The target is an AA1-like domain-containing protein from Cryptococcus.

Target sequence: MFKSATVLATLALIVSPVLAADYRVLVNKPDCQTVDQFKFNYETLCPVFDVGSPNTYKGVLFEAGDFSGANNATQARVYCTWTNATDGSTYTLSDDVAISLGGSKA

Starting nanobody (VHH), numbered sequentially rather than by an antibody scheme: QLQLVESGGGLVQAGGSLRLSCTASGSAVGMGWFRQGPGKEREFVASINVKVGITYYVDSVKGRFTISRDNAKNTLYLQMNSLKSEDTAVYYCAALTRARGIFTFHWGKGTRVTVSS

Every structure described here, and every gain or loss in binding, is computed rather than measured.

## Round 1: positions 98 and 103

Given p.Arg98Tyr/p.Phe103Tyr, the variant is expected to bind far better than the starting design. Binder Phe103 lies against target Leu45 and Leu101, and tyrosine keeps both hydrophobic contacts while also reaching target Ser100. Neither residue at binder position 98 makes a steady contact here. Elsewhere, binder Val29 and Leu96 leave target Thr44 for Leu45 and Leu101 respectively, and binder Lys51 meets target Val51. The gain cannot be assigned to either change alone, and both enter the baseline.

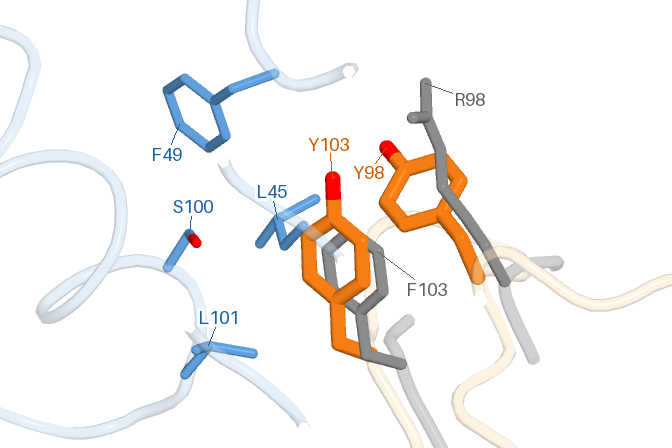
The p.Arg98Tyr/p.Phe103Tyr changes beside target Leu45, Phe49, Ser100 and Leu101, with old side chains gray, new ones orange and target residues blue. In every panel, a dashed line is a polar contact in that particular model; the text goes by what most predictions agree on, which may be fewer bonds.

## Round 2: position 30

For p.Gly30Gln, binding is predicted to fall sharply. Binder Gly30 only grazes target Phe40 and Thr44, and the glutamine variant cannot be placed reliably on the target. A long side chain probably lacks room where the backbone approaches so closely. The baseline stands.

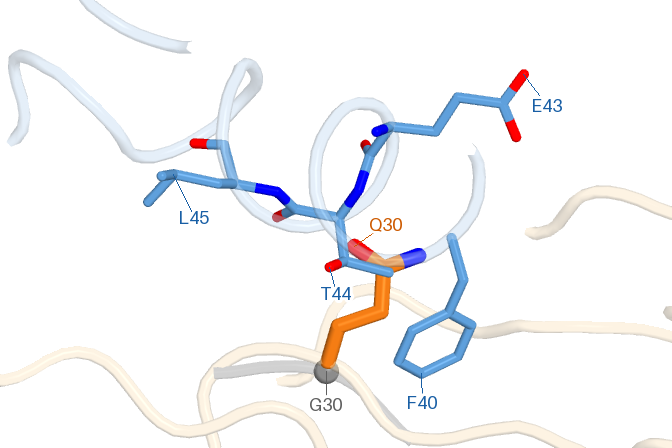
The p.Gly30Gln variant laid onto the baseline pose, with target Phe40, Glu43, Thr44 and Leu45.

## Round 3: positions 96 and 103

With p.Leu96Val/p.Tyr103Gln, the binder is modelled as much looser than the baseline. Binder Leu96 contacts target Asn41 and Leu101, while binder Tyr103 covers target Leu45, Ser100 and Leu101. No dependable complex emerges for the variant, which is dropped. Taking an aromatic ring away from two leucines is a plausible cost, though the valine may contribute.

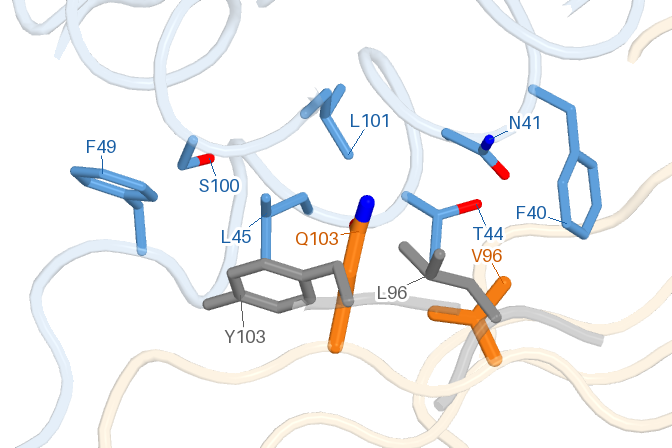
The p.Leu96Val/p.Tyr103Gln changes near target Asn41, Leu45, Ser100 and Leu101.

## Round 4: positions 95 and 103

The p.Ala95Val/p.Tyr103Phe variant is predicted to lose much of its affinity. Binder Ala95 sits at the edge of target Phe40, and the variant's own contacts are uncertain. Because binder Phe103 fits the interface of the starting design, suspicion falls on the branched valine, although this pair does not isolate it. Neither change is kept.

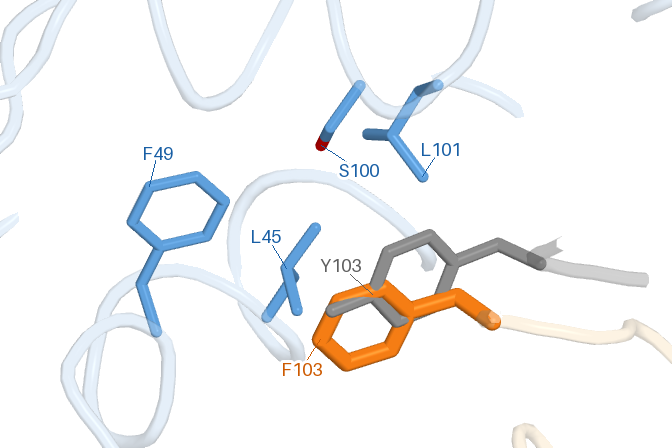
The p.Tyr103Phe change with target Leu45, Phe49, Ser100 and Leu101.

## Round 5: isoleucine at 95

With p.Ala95Ile in place, the nanobody is expected to bind far worse. The light contact between binder Ala95 and target Phe40 gives way to a complex with no well-defined arrangement. This change is made alone, so it suggests that position 95 has little space for extra bulk. Alanine stays.

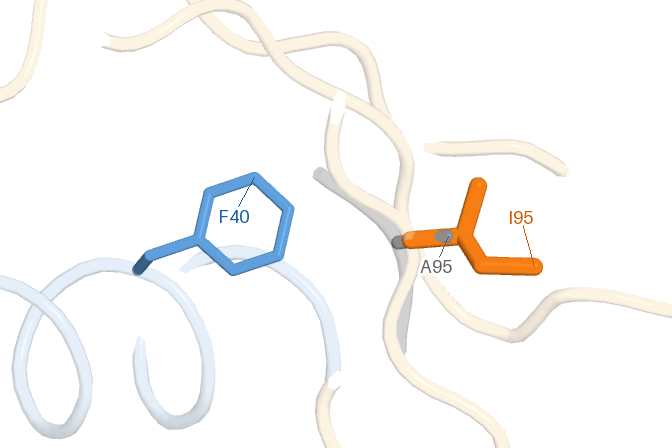
The p.Ala95Ile variant superimposed on the baseline pose beside target Phe40.

## Round 6: phenylalanine at 95

It would seem that p.Ala95Phe leaves predicted affinity much lower. A ring could in principle stack with target Phe40, which the binder's alanine only brushes, but no convincing binding mode appears and the change is discarded. As with isoleucine, size probably outweighs hydrophobic character.

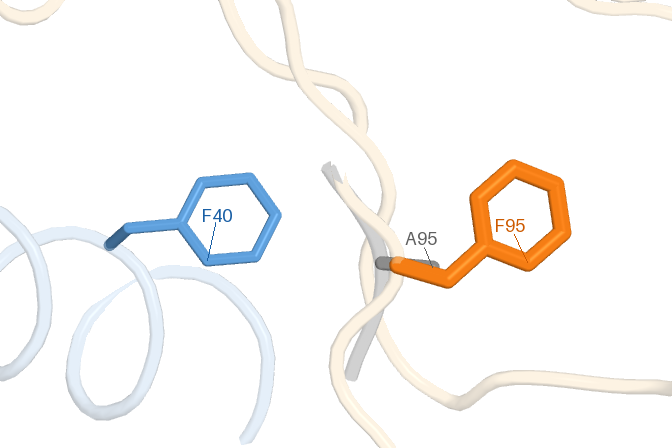
The p.Ala95Phe variant laid onto the baseline pose beside target Phe40.

## Round 7: position 105

Given p.Phe105Tyr, the variant is expected to fall far short of the baseline in binding. Binder Phe105 rests against target Gln37 and Phe40, whereas the tyrosine variant has no trustworthy placement. The only addition is a hydroxyl, which may crowd the site or become buried without a hydrogen-bond partner. Phenylalanine is retained.

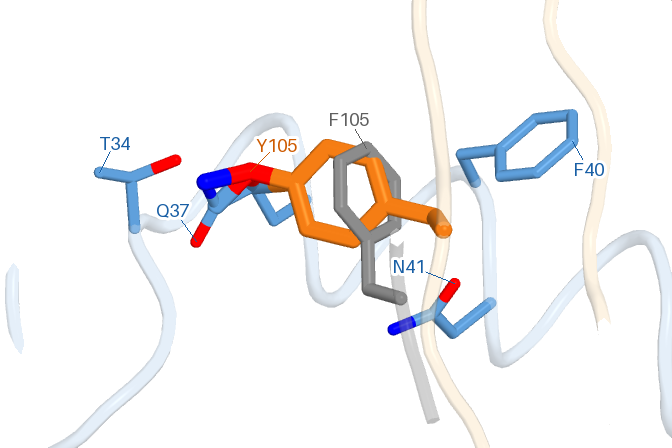
The p.Phe105Tyr change among target Thr34, Gln37, Phe40 and Asn41.

## Round 8: positions 28 and 47

For p.Ala28Thr/p.Ser47Glu, binding is predicted to rise. Binder Ser47 contacts only target Phe40, while the longer glutamate also extends along Glu43 and Thr44 of the same target helix. This brings two negative charges close together, a cost that the broader packing may offset. Binder position 28 has no steady contact before or after, and binder Lys51 loses touch with target Val51. Both changes join the baseline, their separate contributions unknown.

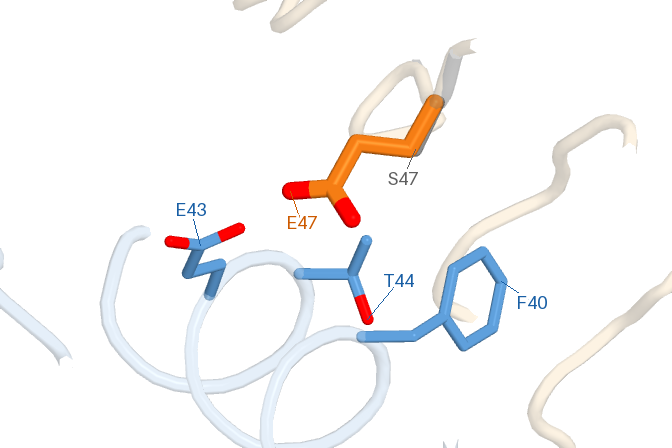
The p.Ser47Glu change with target Phe40, Glu43 and Thr44.

## Round 9: positions 32 and 49

With p.Gly32Asn/p.Asn49Gln, modelled binding is much looser than in the baseline. Binder Gly32 skims target Phe40, and binder Asn49 hydrogen-bonds to the backbone of target Thr44. The variant's orientation is unresolved. Asparagine at 32 may crowd the ring, or the extra methylene at 49 may misplace the amide. The pair is set aside.

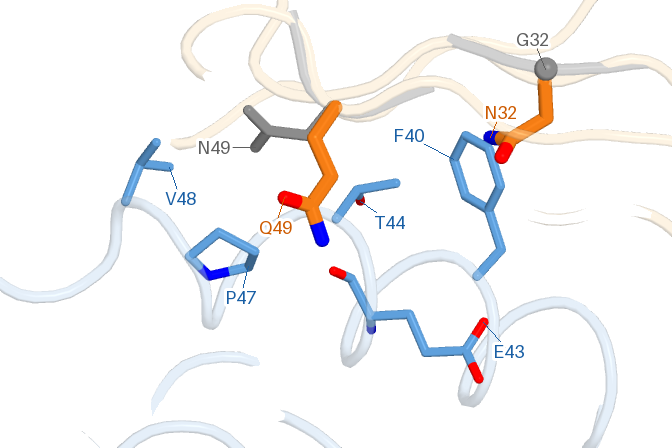
The p.Gly32Asn/p.Asn49Gln variant overlaid on the baseline pose, with target Phe40, Glu43, Thr44 and Pro47.

## Round 10: positions 95 and 105

The p.Ala95Leu/p.Phe105Gln variant is predicted to suffer a large loss of affinity. It enlarges binder residue 95 beside target Phe40 and removes the binder ring that covers target Gln37 and Phe40. No reliable structure shows what replaces those contacts. Earlier single changes suggest that either position could be responsible, and the baseline is unchanged.

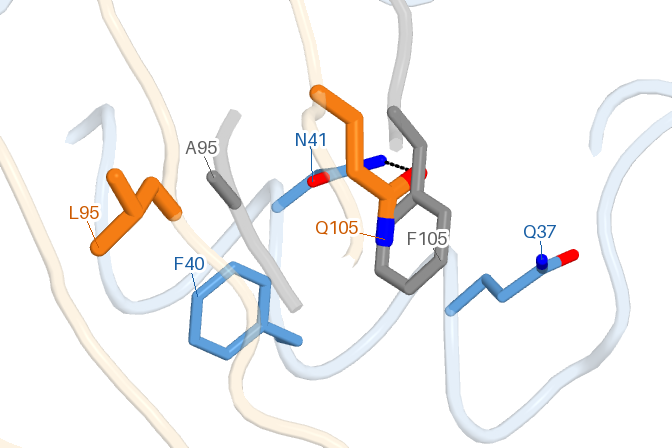
The p.Ala95Leu/p.Phe105Gln changes near target Gln37, Phe40 and Asn41.

## Round 11: positions 96 and 105

With p.Leu96Ile/p.Phe105Leu in place, the nanobody is expected to bind much more weakly. In the baseline, binder Leu96 meets target Asn41, and binder Phe105 meets target Gln37 and Phe40. Both replacements remain hydrophobic, yet the variant finds no clear seat on the target. Shape probably matters, since one change moves a branch point and the other removes a flat ring. Neither is carried forward.

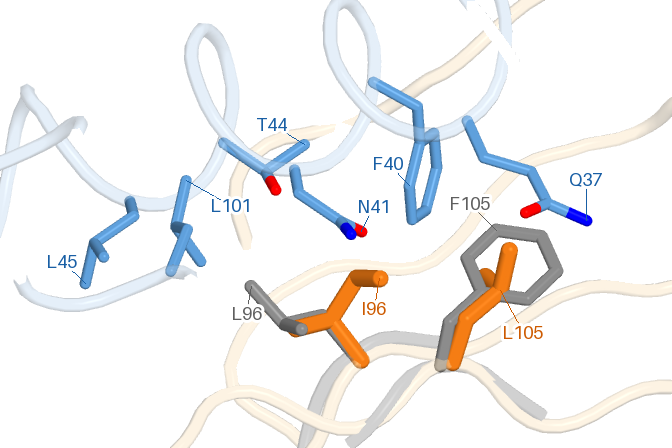
The p.Leu96Ile/p.Phe105Leu variant laid onto the baseline pose, with target Gln37, Phe40, Asn41 and Leu101.

## Round 12: positions 54 and 103

It would seem that p.Ile54Thr/p.Tyr103Phe leaves computed affinity far lower. Binder Ile54 lies against target Pro47 and Tyr57, a patch that the smaller, more polar threonine may suit less well. Binder residue 103, next to target Leu45, Ser100 and Leu101, also loses its hydroxyl. The variant's geometry is too uncertain to separate these explanations, so neither is established. The baseline stands.

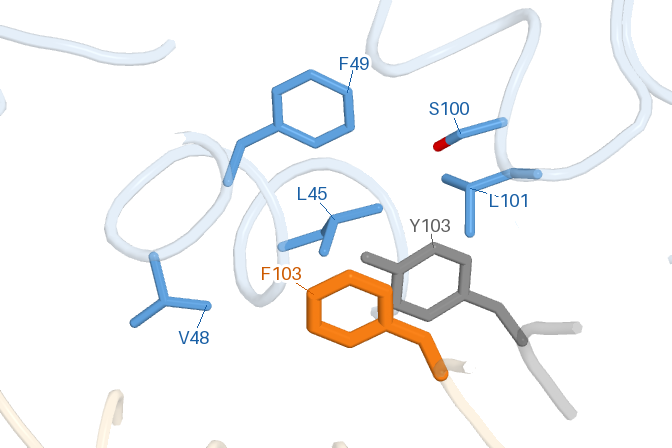
The p.Tyr103Phe change beside target Leu45, Val48, Phe49, Ser100 and Leu101.

## Round 13: positions 96 and 103

Given p.Leu96Asp/p.Tyr103Met, the variant is expected to bind far less well than the baseline. Binder residue 96 trades target Asn41 for Phe40 and Thr44, hydrogen-bonding to the latter. Binder Met103 keeps target Leu45 and Leu101, loses Ser100 and adds Asn41 and Thr44. Meanwhile, binder Phe44 gains packing and a backbone hydrogen bond with target Asp36, but binder Glu47 loses its packing against target Glu43 and Thr44. Burying a carboxylate and giving up an aromatic ring may cost more than the new contacts repay. The pair is dropped.

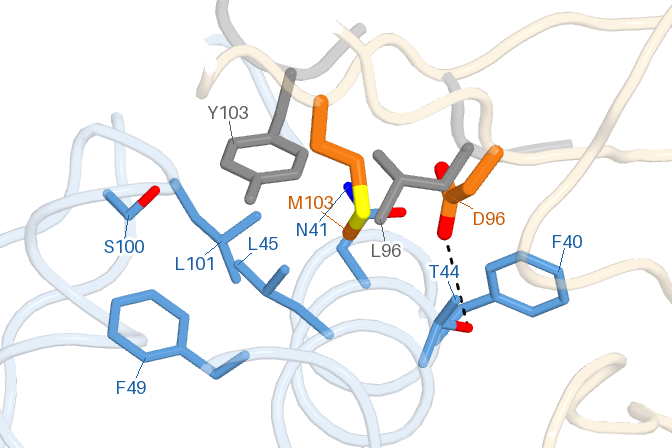
The p.Leu96Asp/p.Tyr103Met changes with target Phe40, Asn41, Thr44, Leu45 and Leu101.

## Round 14: position 32

For p.Gly32Leu, binding is predicted to fall steeply. Binder Gly32 makes only glancing contact with target Phe40, and with leucine the complex is poorly defined. Together with the asparagine variant, this suggests that the target's ring needs the space glycine leaves open. Glycine remains.

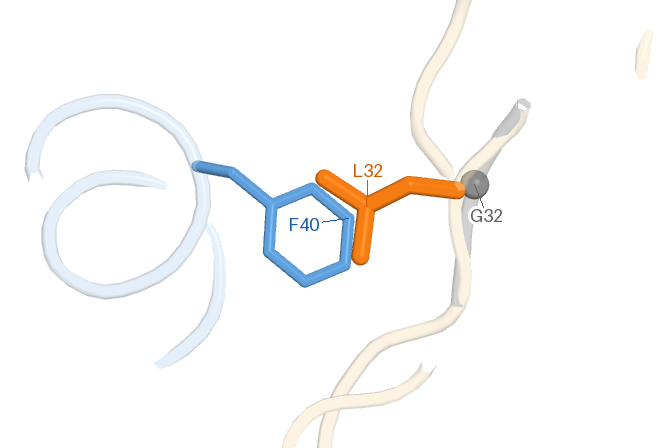
The p.Gly32Leu variant superimposed on the baseline pose beside target Phe40.

## Round 15: position 96

With p.Leu96Gly, the binder is modelled as tighter than the baseline. The leucine's contact with target Asn41 disappears, and glycine merely brushes target Phe40. Binder Val29 moves from target Leu45 to Thr44 and Val48, and binder Phe34 gains target Gln37. Target Thr44 loses both its contact with binder Glu47 and its backbone hydrogen bond from binder Asn49. Removing bulk may let the surfaces settle together differently, although these exchanges do not clearly explain the gain. Gly96 enters the baseline.

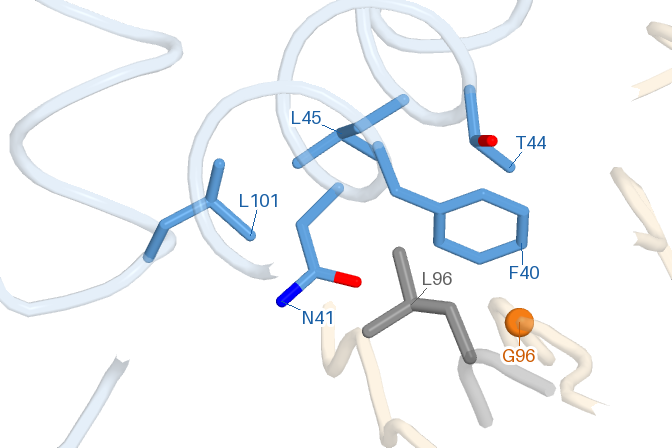
The p.Leu96Gly change with target Phe40, Asn41, Thr44, Leu45 and Leu101.

## Round 16: positions 31 and 52

The p.Met31Asp/p.Val52Ile variant is predicted to lose affinity. Binder Val52 scarcely reaches target Tyr57, whereas isoleucine settles against target Pro47, Tyr57 and Val60. Binder Lys51 also gains target Pro47, and binder residue 31 stays marginal to target Phe40. The contacts do not explain the loss, though a charge in place of methionine might unsettle the binder's own loop. Neither change is kept.

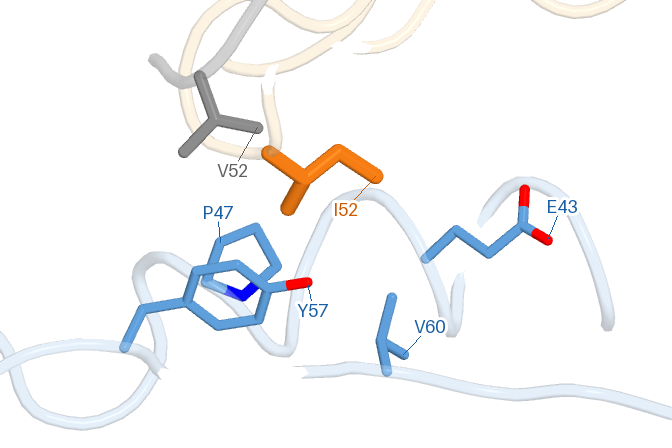
The p.Val52Ile change with target Glu43, Pro47, Tyr57 and Val60.

## Round 17: position 30

With p.Gly30Ala in place, the nanobody is expected to bind worse. The new methyl presses against target Phe40 and Thr44, which glycine only grazes. Target Thr44 gains hydrogen bonds from binder Asn49 and Tyr103 but loses packing with binder Val29 and Tyr103. The penalty is milder than with glutamine, consistent with a tight space, and the baseline keeps glycine.

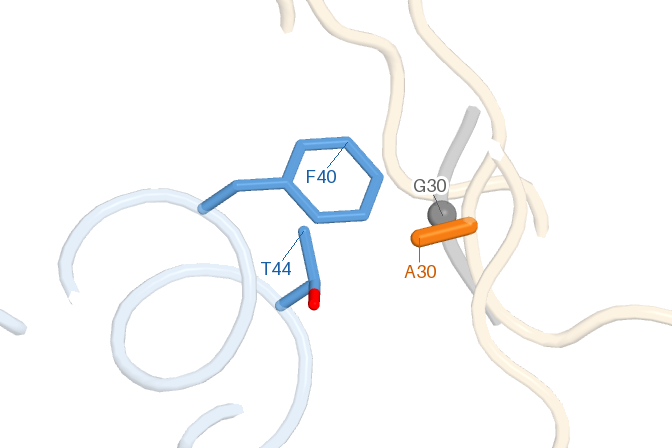
The p.Gly30Ala change beside target Phe40 and Thr44.

## Round 18: positions 47 and 105

It would seem that p.Glu47Lys/p.Phe105Trp leaves predicted affinity much lower. Binder Lys47 replaces the like-charge approach to target Glu43 with a salt bridge, and hydrogen-bonds to target Thr44 and the backbone of target Phe40. Binder Trp105 contacts target Gln37, Phe40 and Asn41, just as phenylalanine does in this baseline. These apparently favorable contacts do not account for the result. The larger ring may fit poorly, but its effect is not isolated, and the pair is discarded.

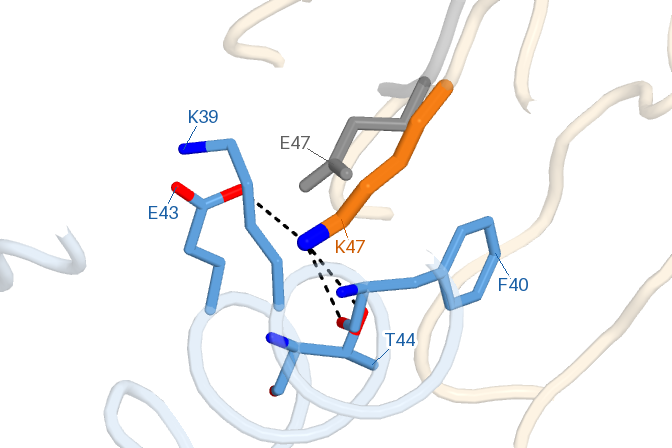
The p.Glu47Lys change with target Lys39, Phe40, Glu43 and Thr44.

## The best-ranked design

The best of the series is the round 15 variant, p.Ala28Thr/p.Ser47Glu/p.Leu96Gly/p.Arg98Tyr/p.Phe103Tyr. It has a confidently modelled interface and is predicted to bind far better than the starting design.

Final sequence: QLQLVESGGGLVQAGGSLRLSCTASGSTVGMGWFRQGPGKEREFVAEINVKVGITYYVDSVKGRFTISRDNAKNTLYLQMNSLKSEDTAVYYCAAGTYARGIYTFHWGKGTRVTVSS

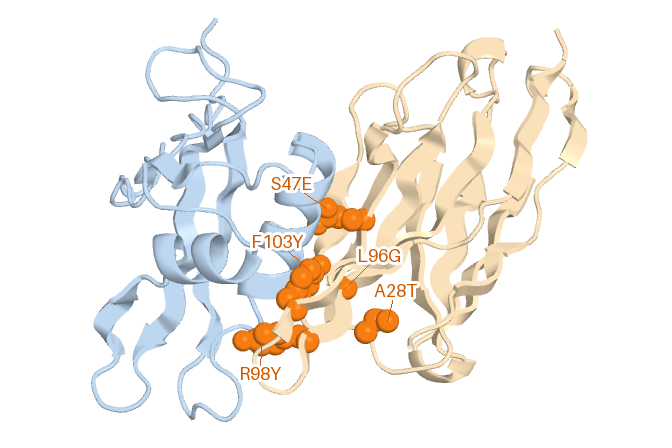
The whole final complex, with the target pale blue, the binder pale orange and side chains that differ from the start as orange spheres.

## What the target wants

The predictions favor a binder that surrounds the target helix bearing Phe40 with aromatic rings while leaving it room. Binder Phe34 and Phe105 both meet target Gln37 and Phe40, and binder Phe44 makes a backbone hydrogen bond to target Asp36. Close to the target's ring, small residues are preferred: glycine at binder positions 30, 32 and 96, and alanine at 95. Binder Glu47 is accommodated along the helix despite the charge of target Glu43.

At the neighboring hydrophobic patch, the predictions favor a pair of tyrosines, introduced together. In the final model, binder Tyr103 covers target Thr44, Leu45 and Leu101 and hydrogen-bonds to target Asn41. Binder Tyr98, initially without a steady partner, lies against target Leu45, Val48, Phe49 and Val51 and hydrogen-bonds to the Phe49 backbone. Binder Val29 adds a small nonpolar contact with target Thr44 and Val48.

The predictions argue against added bulk at binder positions 30, 32 and 95, and against replacing Phe105, even with tyrosine. Every variant that gives up Tyr103 also fares much worse, though always alongside another change. Extra hydrogen bonds or a salt bridge do not ensure better predicted binding here, where fit around target Phe40 appears to matter more.